Designing a minibinder for an NTF2 family protein

The target is a nuclear transport factor 2 (NTF2) family protein from Alphaproteobacteria, possibly one domain of a longer chain. Its site spans several strands, a helix and the neighboring loops, and mixes nonpolar side chains with charged ones. All structures and binding effects described here are inferred by computation, not observed in experiments.

Target sequence: MTVELPGPERLAIEWQCERLVRRFALLSDAGDADGLAALFTEDGVFARPTRPDQPVRGREAIRAAFAARPRDRLTRHFCANTVIDVLGPDRARGHSYVALYTGSAGTGAQGAAAPAADPVQLVGEYRDTFALVDGQWHIAERIGSVTFSFKGASS

Starting binder, with 91 residues and three helices: HKKSRSEEREERKEEIARSFKELFEAMEEAARKRRRKGGDDDDEEEEAREMQKEVRELYKDFQKLYDRADNDDEDLDELEDLLIELLAFFM

Here is the predicted structure of the unmutated complex.
């Protein structure tokens, strides 16, 4: 790092950017497309592993992409090993792992038993950049990738 | 009593296909709901149309592979790869 920020300022930036990583996961899993899109800058970029050469560009397009997802699918994004590199007082980058568990709420037993997960689950990564805009940190770019998959159990 | 290897592979093939079909149907229904509403939210219609196009291409590929797949591990891994492509929409 070539940035010369005071330690407390650098730590605050790291904490705020890491919080965005966690909020992305929770808002995505809640189906809160409006809240998720608000995490991005107005000209934010989101690249899915399926179309790395066709990223979704712009806060509104990102909202629309997440709003189009099926509501009867359950997802849990567990983001971990997040490291934030402070590049300056208004820019940072991040790298994190994600374990993505999926399933259908309508395919399992009702009542006390939880529905079974899909037979295949994903481990992936996010590479992020962040920007300070109007006193608030945002995701400027999030690039997702799949590292490998593993088999889940069905009950 | 224990399952033969052929029985285990057939169960895996069926499990993959069930999951793929359920996910495909959920994504199709979500896309149809966005397109049928037809409101002034052009971005939602466009994203739903693009998602629908992509998932339909994957479905065609899955059906072709499923129809020709036997019970060997390589064929089942290819079916799994197509399921992974659908799941990656949720990344």
């Amino acid at each position: 790092m070539t940035v010369e920020l005071p330690g407390p300022e650098r730590l605050a930036i790291e904490w705020q950017c890491e919080r965005l990583v966690r909020r992305f996961a929770l808002l995505s899993d809640a189906g809160d497309a409006d809240g998720l899109a608000a995490l991005f800058t107005e000209d934010g970029v989101f690249a899915r592993p399926t179309r790395p050469d066709q990223p979704v560009r712009g806060r509104e397009a990102i909202r629309a992409a997440f709003a189009a997802r099926p509501r009867d699918r359950l997802t849990r994004h567990f983001c971990a090993n997040t490291v934030i590199d402070v590049l300056g007082p208004d820019r940072a980058r991040g790298h994190s792992y994600v374990a993505l568990y999926t399933g259908s709420a309508g395919t399992g037993a009702q009542g006390a038993a939880a529905p079974a997960a899909d037979p295949v689950q994903l481990v992936g990564e996010y590479r992020d950049t962040f920007a300070l805009v109007d006193g608030q940190w945002h995701i400027a770019e999030r690039i997702g990738s799949v590292t490998f998959s593993f088999k889940g159990a069905s009950s | 009593h224990k399952k033969s290897r052929s029985e285990e592979r057939e169960e895996r093939k069926e499990e993959i296909a069930r999951s793929f079909k359920e996910l495909f149907e959920a994504m199709e229904e979500a896309a149809r709901k966005r397109r049928r509403k037809g409101g002034d939210d052009d971005d939602e219609e466009e994203e739903a149309r693009e998602m629908q196009k992509e998932v339909r291409e994957l479905y065609k590929d899955f059906q072709k592979l499923y129809d020709r797949a036997d019970n060997d591990d390589e064929d089942l891994d290819e079916l799994e790869d197509l399921l992974i492509e659908l799941l990656a929409f949720f990344m």

Each step makes one or more changes to the best design so far, beginning with this binder.

1. Is the S19R, M27K, D41N variant a stronger binder? No, it is predicted to be far weaker, and it cannot be placed reliably on the target. In the starting binder's first helix, Ser19 hydrogen-bonds to target Asp118 and Met27 rests on target Pro70, while Asp41, in a loop, forms a salt bridge with target Arg63. Long, charged side chains may fit the two helix positions poorly, but no single change can be blamed.

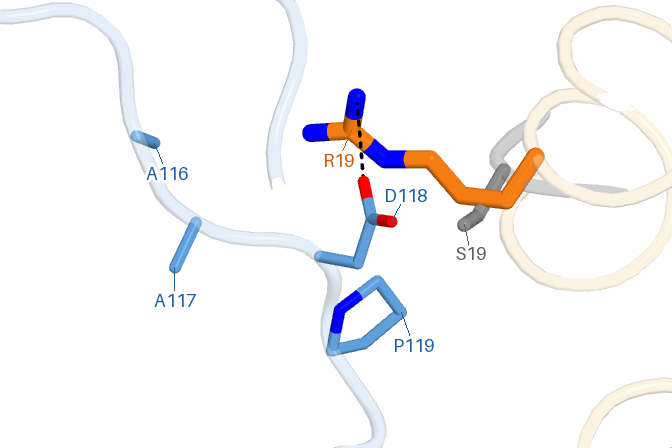
S19R near target Asp118 and Pro119, with the old side chain in gray, the new one in orange and target residues in blue. Only one of the repeated predictions is pictured each time, with dashes for its possible hydrogen bonds; the text counts only contacts that most of the models share.

2. What would you expect from E22R, L87F and M91F together? Expect weaker binding, likely. Binder Arg22 loses the glutamate's contact with target Thr107. In the third helix, Phe87 trades target Thr102 for Asp118, and the terminal Phe91 keeps the methionine's partners while adding Leu122, Ser145 and Val146. Binder Glu15 and Glu80 also come away from target Pro119 and Val120, so the losses may outweigh the added packing.

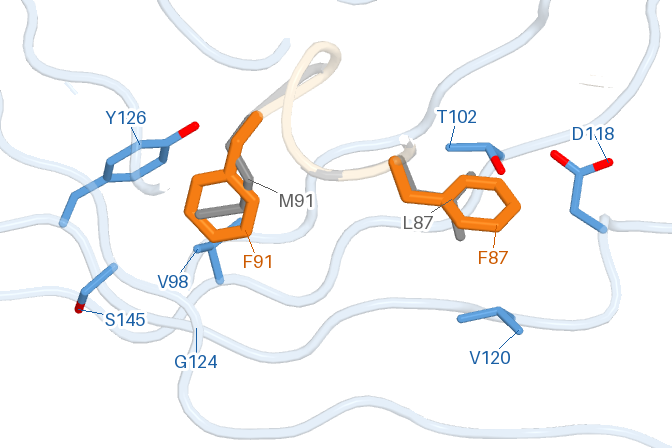
M91F and L87F among target Val98, Thr102, Asp118, Val120 and Tyr126.

3. Relative to the best design so far, is the E15R variant tighter or looser? Neither; its predicted affinity is about the same. In the binder's first helix, Glu15 lies against target Pro119, which the arginine only grazes. Neither that contact nor the charge here seems to matter much.

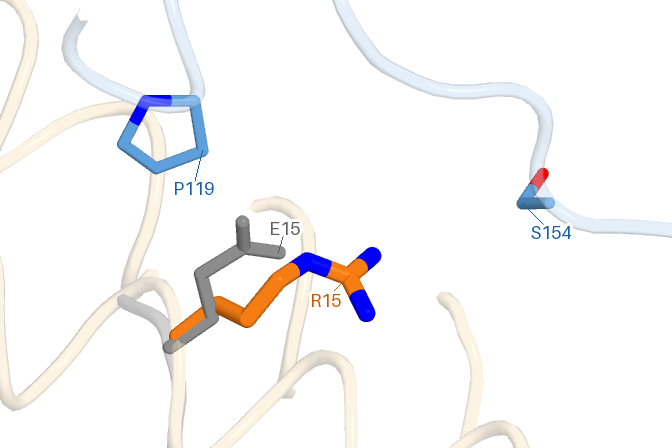
E15R beside target Pro119 and Ser154.

4. Does combining R12W, A30G and I84Y give a stronger binder? No, the computed binding is weaker. Binder Trp12 replaces a likely repulsion from target Lys151 with packing on Lys151 and Pro119. However, Gly30 loses the alanine's contact with target Pro70, and glycine tends to loosen helices. Tyr84 swaps target Val120 for Val146, while binder Met91 slips off target Val98 and Leu100. That poorer seating of the terminus may contribute.

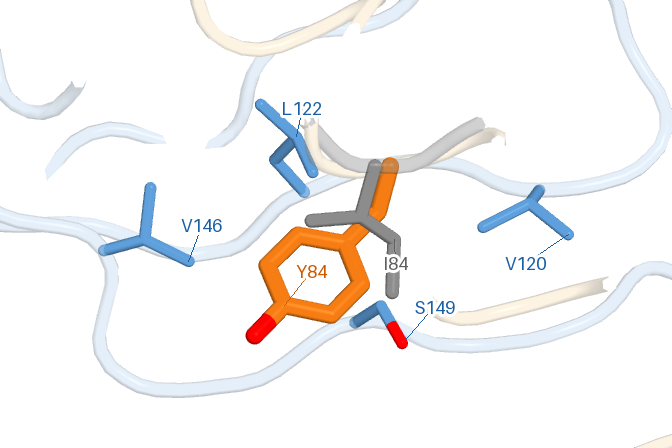
I84Y with target Val120, Leu122, Val146 and Ser149.

5. What should happen with R18A, L23M and A26Y, all in the first helix? Expect binding to weaken. Binder position 18 has no lasting contact either way, and Met23 meets target Arg73 just as leucine does. Tyr26 keeps target Pro70 and Arg73 and adds Asp72, though without hydrogen bonds. Elsewhere, binder Glu22 ends up near the like-charged target Asp118, and Met91 loses target Val98. Either shift could be costly.

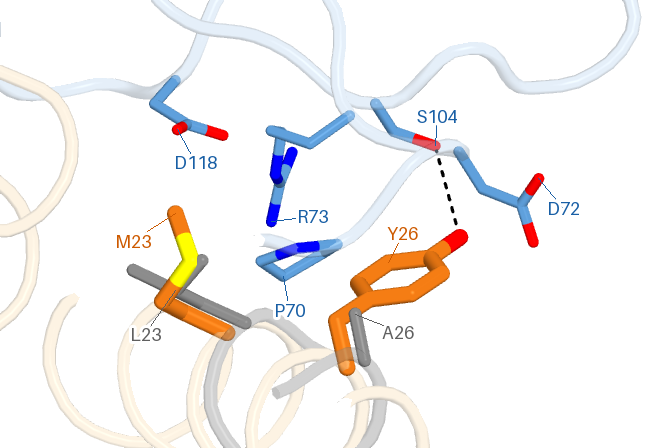
A26Y and L23M near target Pro70, Asp72 and Arg73.

6. Is the A26P, E54Q, M91T variant tighter or looser? Much looser, by prediction, with no dependable bound arrangement. Proline probably distorts the binder's first helix where it faces target Pro70. Gln54, in the second helix, lacks the charge for a salt bridge to target Arg51. Threonine is short and polar for the pocket that Met91 occupies, lined by target Pro49, Val98, Leu100 and Tyr126. Any of these could do the damage.

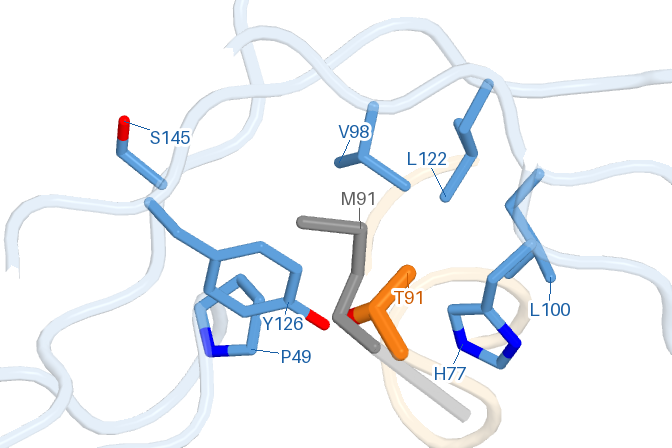
M91T among target Pro49, Val98, Leu100 and Tyr126.

7. Do E15S, E44Q and E47Y make a stronger binder? No, it is predicted to bind about as well. Binder Ser15 only brushes target Pro119. In the second helix, Gln44 gives up the salt bridge to target Arg63, and Tyr47 moves from target Ala64 to Val56 while keeping Ala65. New salt bridges, from binder Glu54 to target Arg48 and from binder Asp77 to target Lys151, may compensate.

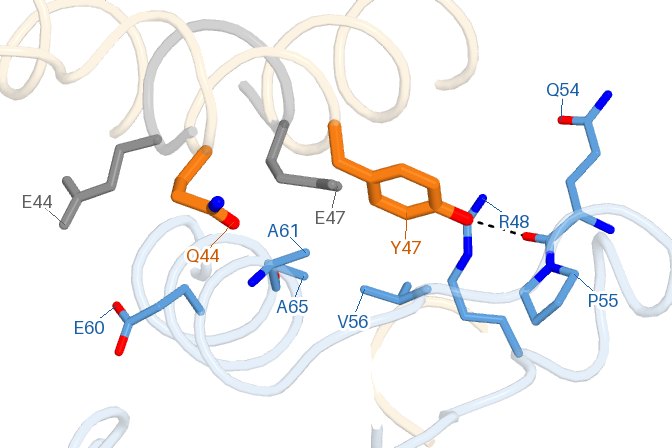
E47Y and E44Q near target Val56, Glu60, Ala61 and Ala65.

8. What would you expect from F90I alone? Expect far weaker binding. At the end of the binder's third helix, Phe90 packs against target Arg69, Pro70, Arg73 and Thr75. Isoleucine keeps the backbone hydrogen bonds to target Arg69 and His77, but its side chain reaches only Arg69. The broad, flat ring apparently fills a space that a shorter, branched side chain cannot.

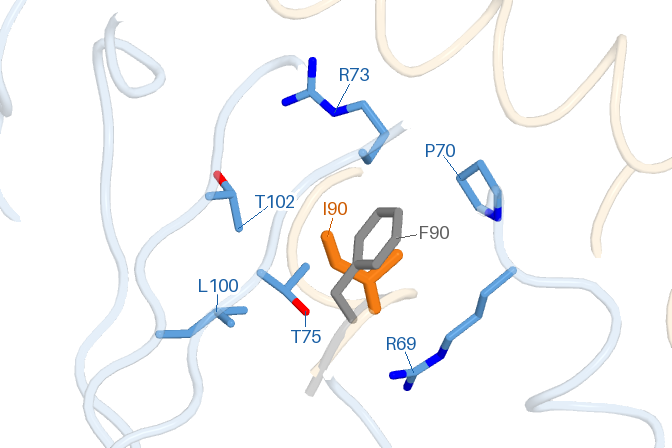
F90I with target Arg69, Pro70, Arg73 and Thr75.

9. Is the variant with E44Q, I84K and L87A a tighter or a looser binder? Far looser in the model, which finds no convincing complex. Binder Ile84 and Leu87 normally cover target Val120 and Leu122. Lysine brings a charge to that nonpolar patch, and alanine leaves a gap. Since E44Q is tolerated in step 7, these third-helix changes are the likelier cause.

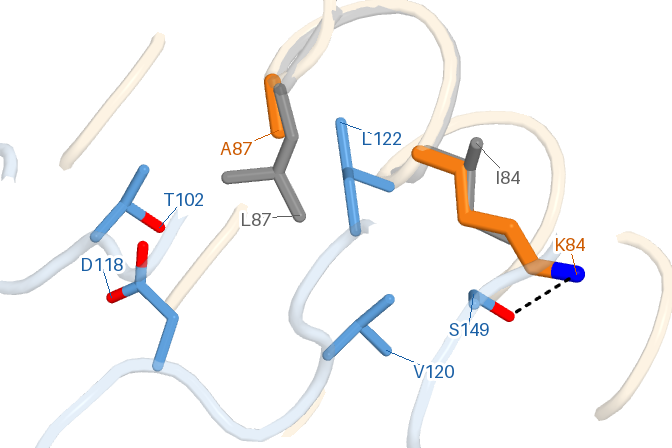
I84K and L87A near target Thr102, Val120, Leu122 and Ser149.

10. Is the M91F variant a stronger binder? Yes, it is predicted to be stronger, and it becomes the best design so far. Binder Phe91 retains target Pro49, Val98, Leu100, Gly124 and Tyr126, reaches Leu122 and Val146, and gains a backbone hydrogen bond to His77. The ring probably fills the pocket more completely than methionine. This also points to E22R, L87F or both as the problem in step 2.

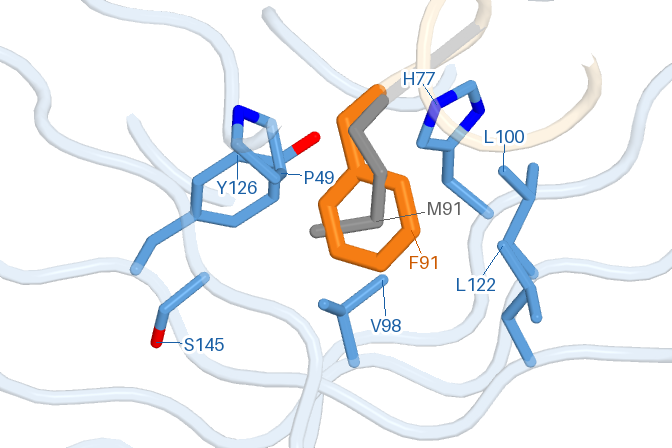
M91F among target Pro49, His77, Val98, Leu100, Leu122 and Tyr126.

11. What would you expect if D41K were applied next? Expect roughly unchanged binding, so Asp41 stays. This binder loop residue is attracted to target Arg63 but sits near the like-charged Glu60, whereas lysine engages neither. Losing an attraction and a repulsion together may even out.

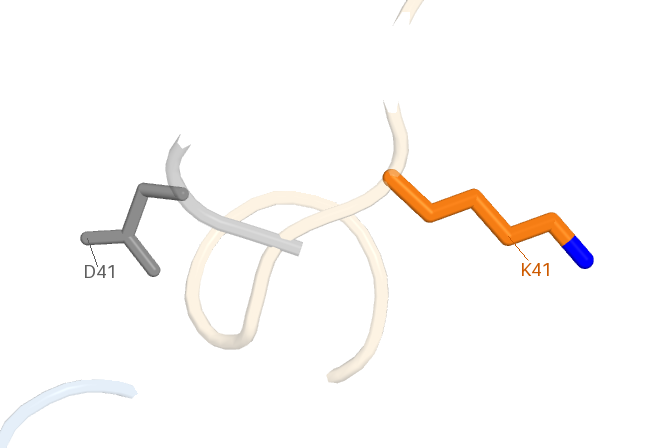
D41K, with the old binder laid onto the new pose and no target residue close enough to draw.

12. Do R12F, A26Q and D41N leave the binder tighter or looser? Tighter, by prediction, and all three are carried forward. Binder Phe12 packs on target Pro119 and Lys151, removing a like-charge pairing. Gln26 hydrogen-bonds to target Arg73, Ser104 and the Asp72 backbone, bonds that neither alanine nor tyrosine makes here. Asn41 hydrogen-bonds to target Glu60 instead of repelling it, and binder Glu22 also engages target Arg73 and Ser104. Better polar matching is a plausible reason, though the credit cannot be divided.

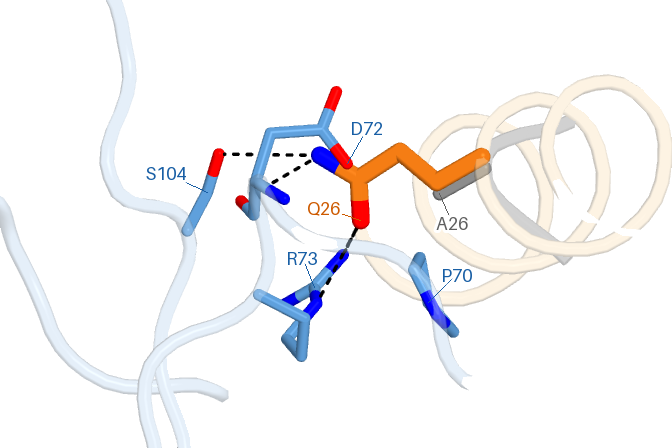
A26Q with target Pro70, Asp72, Arg73 and Ser104.

13. Is the D70G variant a stronger binder? No, its computed binding is about the same, and the change is not kept. Binder position 70 lies in a loop and makes no steady contact as either residue, which is consistent with the lack of effect.

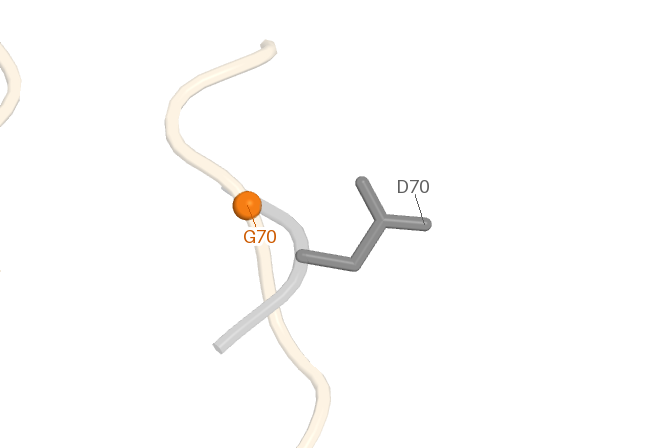
D70G, with no target residue near enough to be drawn.

14. What would you expect from E29R, D43V and L83Y? Expect stronger binding, probably; this becomes the best design so far. In the binder's first helix, Arg29 forms a salt bridge with target Asp72, where glutamate had no partner. In the second, Val43 removes a negative charge beside target Glu60 and packs on Glu60 and Ala61. In the third, Tyr83 keeps leucine's partners, target Pro119 and Val120. Improved charge matching may explain the gain, but no change is tested alone.

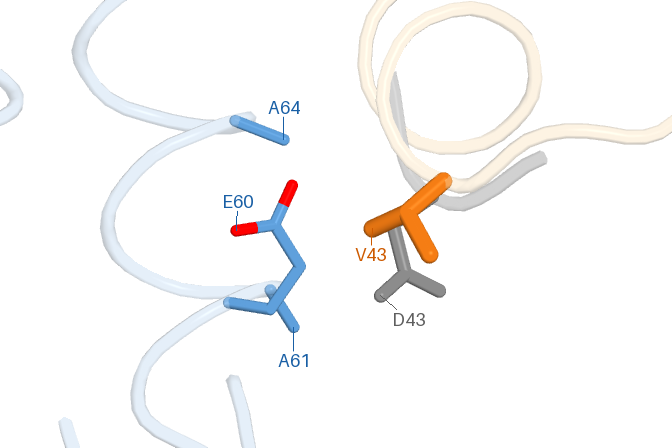
D43V beside target Glu60, Ala61 and Ala64.

15. Is the E11F, V43A, A88Q variant tighter or looser? Looser, in the prediction, so it is set aside. Binder Phe11 scarcely reaches target Ser155, and Ala43 loses target Ala61. Gln88 adds packing on target Thr50 and Val146 and a hydrogen bond to the Thr50 backbone, while the backbone of binder Phe91 switches from target Arg69 to His77. With gains and losses so mixed, the contacts do not clearly explain the decline.

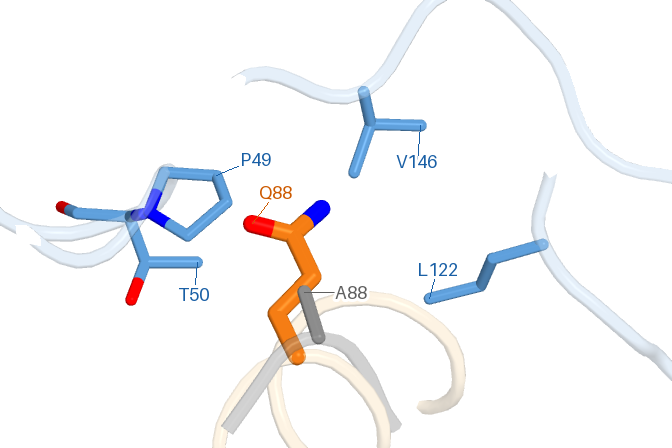
A88Q near target Pro49, Thr50, Leu122 and Val146.

The best design overall comes from step 14 and carries R12F, A26Q, E29R, D41N, D43V, L83Y and M91F. It is predicted to bind far better than the starting binder, with a confidently modelled interface.

Final sequence: HKKSRSEEREEFKEEIARSFKELFEQMERAARKRRRKGGDNDVEEEEAREMQKEVRELYKDFQKLYDRADNDDEDLDELEDLYIELLAFFF

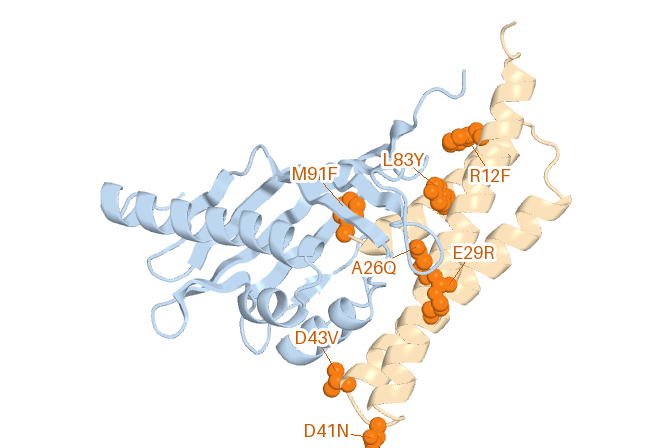
The final complex, with the target in pale blue, the binder in pale orange and side chains that differ from the start as orange spheres.

The predictions favor a binder anchored by aromatic rings at its C-terminus: Phe90 against target Arg69, Pro70, Arg73 and Thr75, and Phe91 in the pocket around target Val98, Leu100 and Tyr126. These have the clearest support, because each position is tested alone.

On evidence from combined changes, they also favor medium-sized nonpolar residues at binder positions 84 and 87, near target Leu122, and a hydrogen-bonding glutamine at 26. A positive charge at 29 suits target Asp72, neutral residues at 41 and 43 suit the area around target Glu60, and phenylalanine at 12 suits target Lys151. Binder positions 15 and 70 appear tolerant.

The predictions argue most directly against replacing the ring at binder position 90 with isoleucine. They also suggest avoiding a small polar residue at 91, a charge or marked size change at 84 and 87, long charged residues at 19 and 27, and proline or glycine where the first helix meets target Pro70.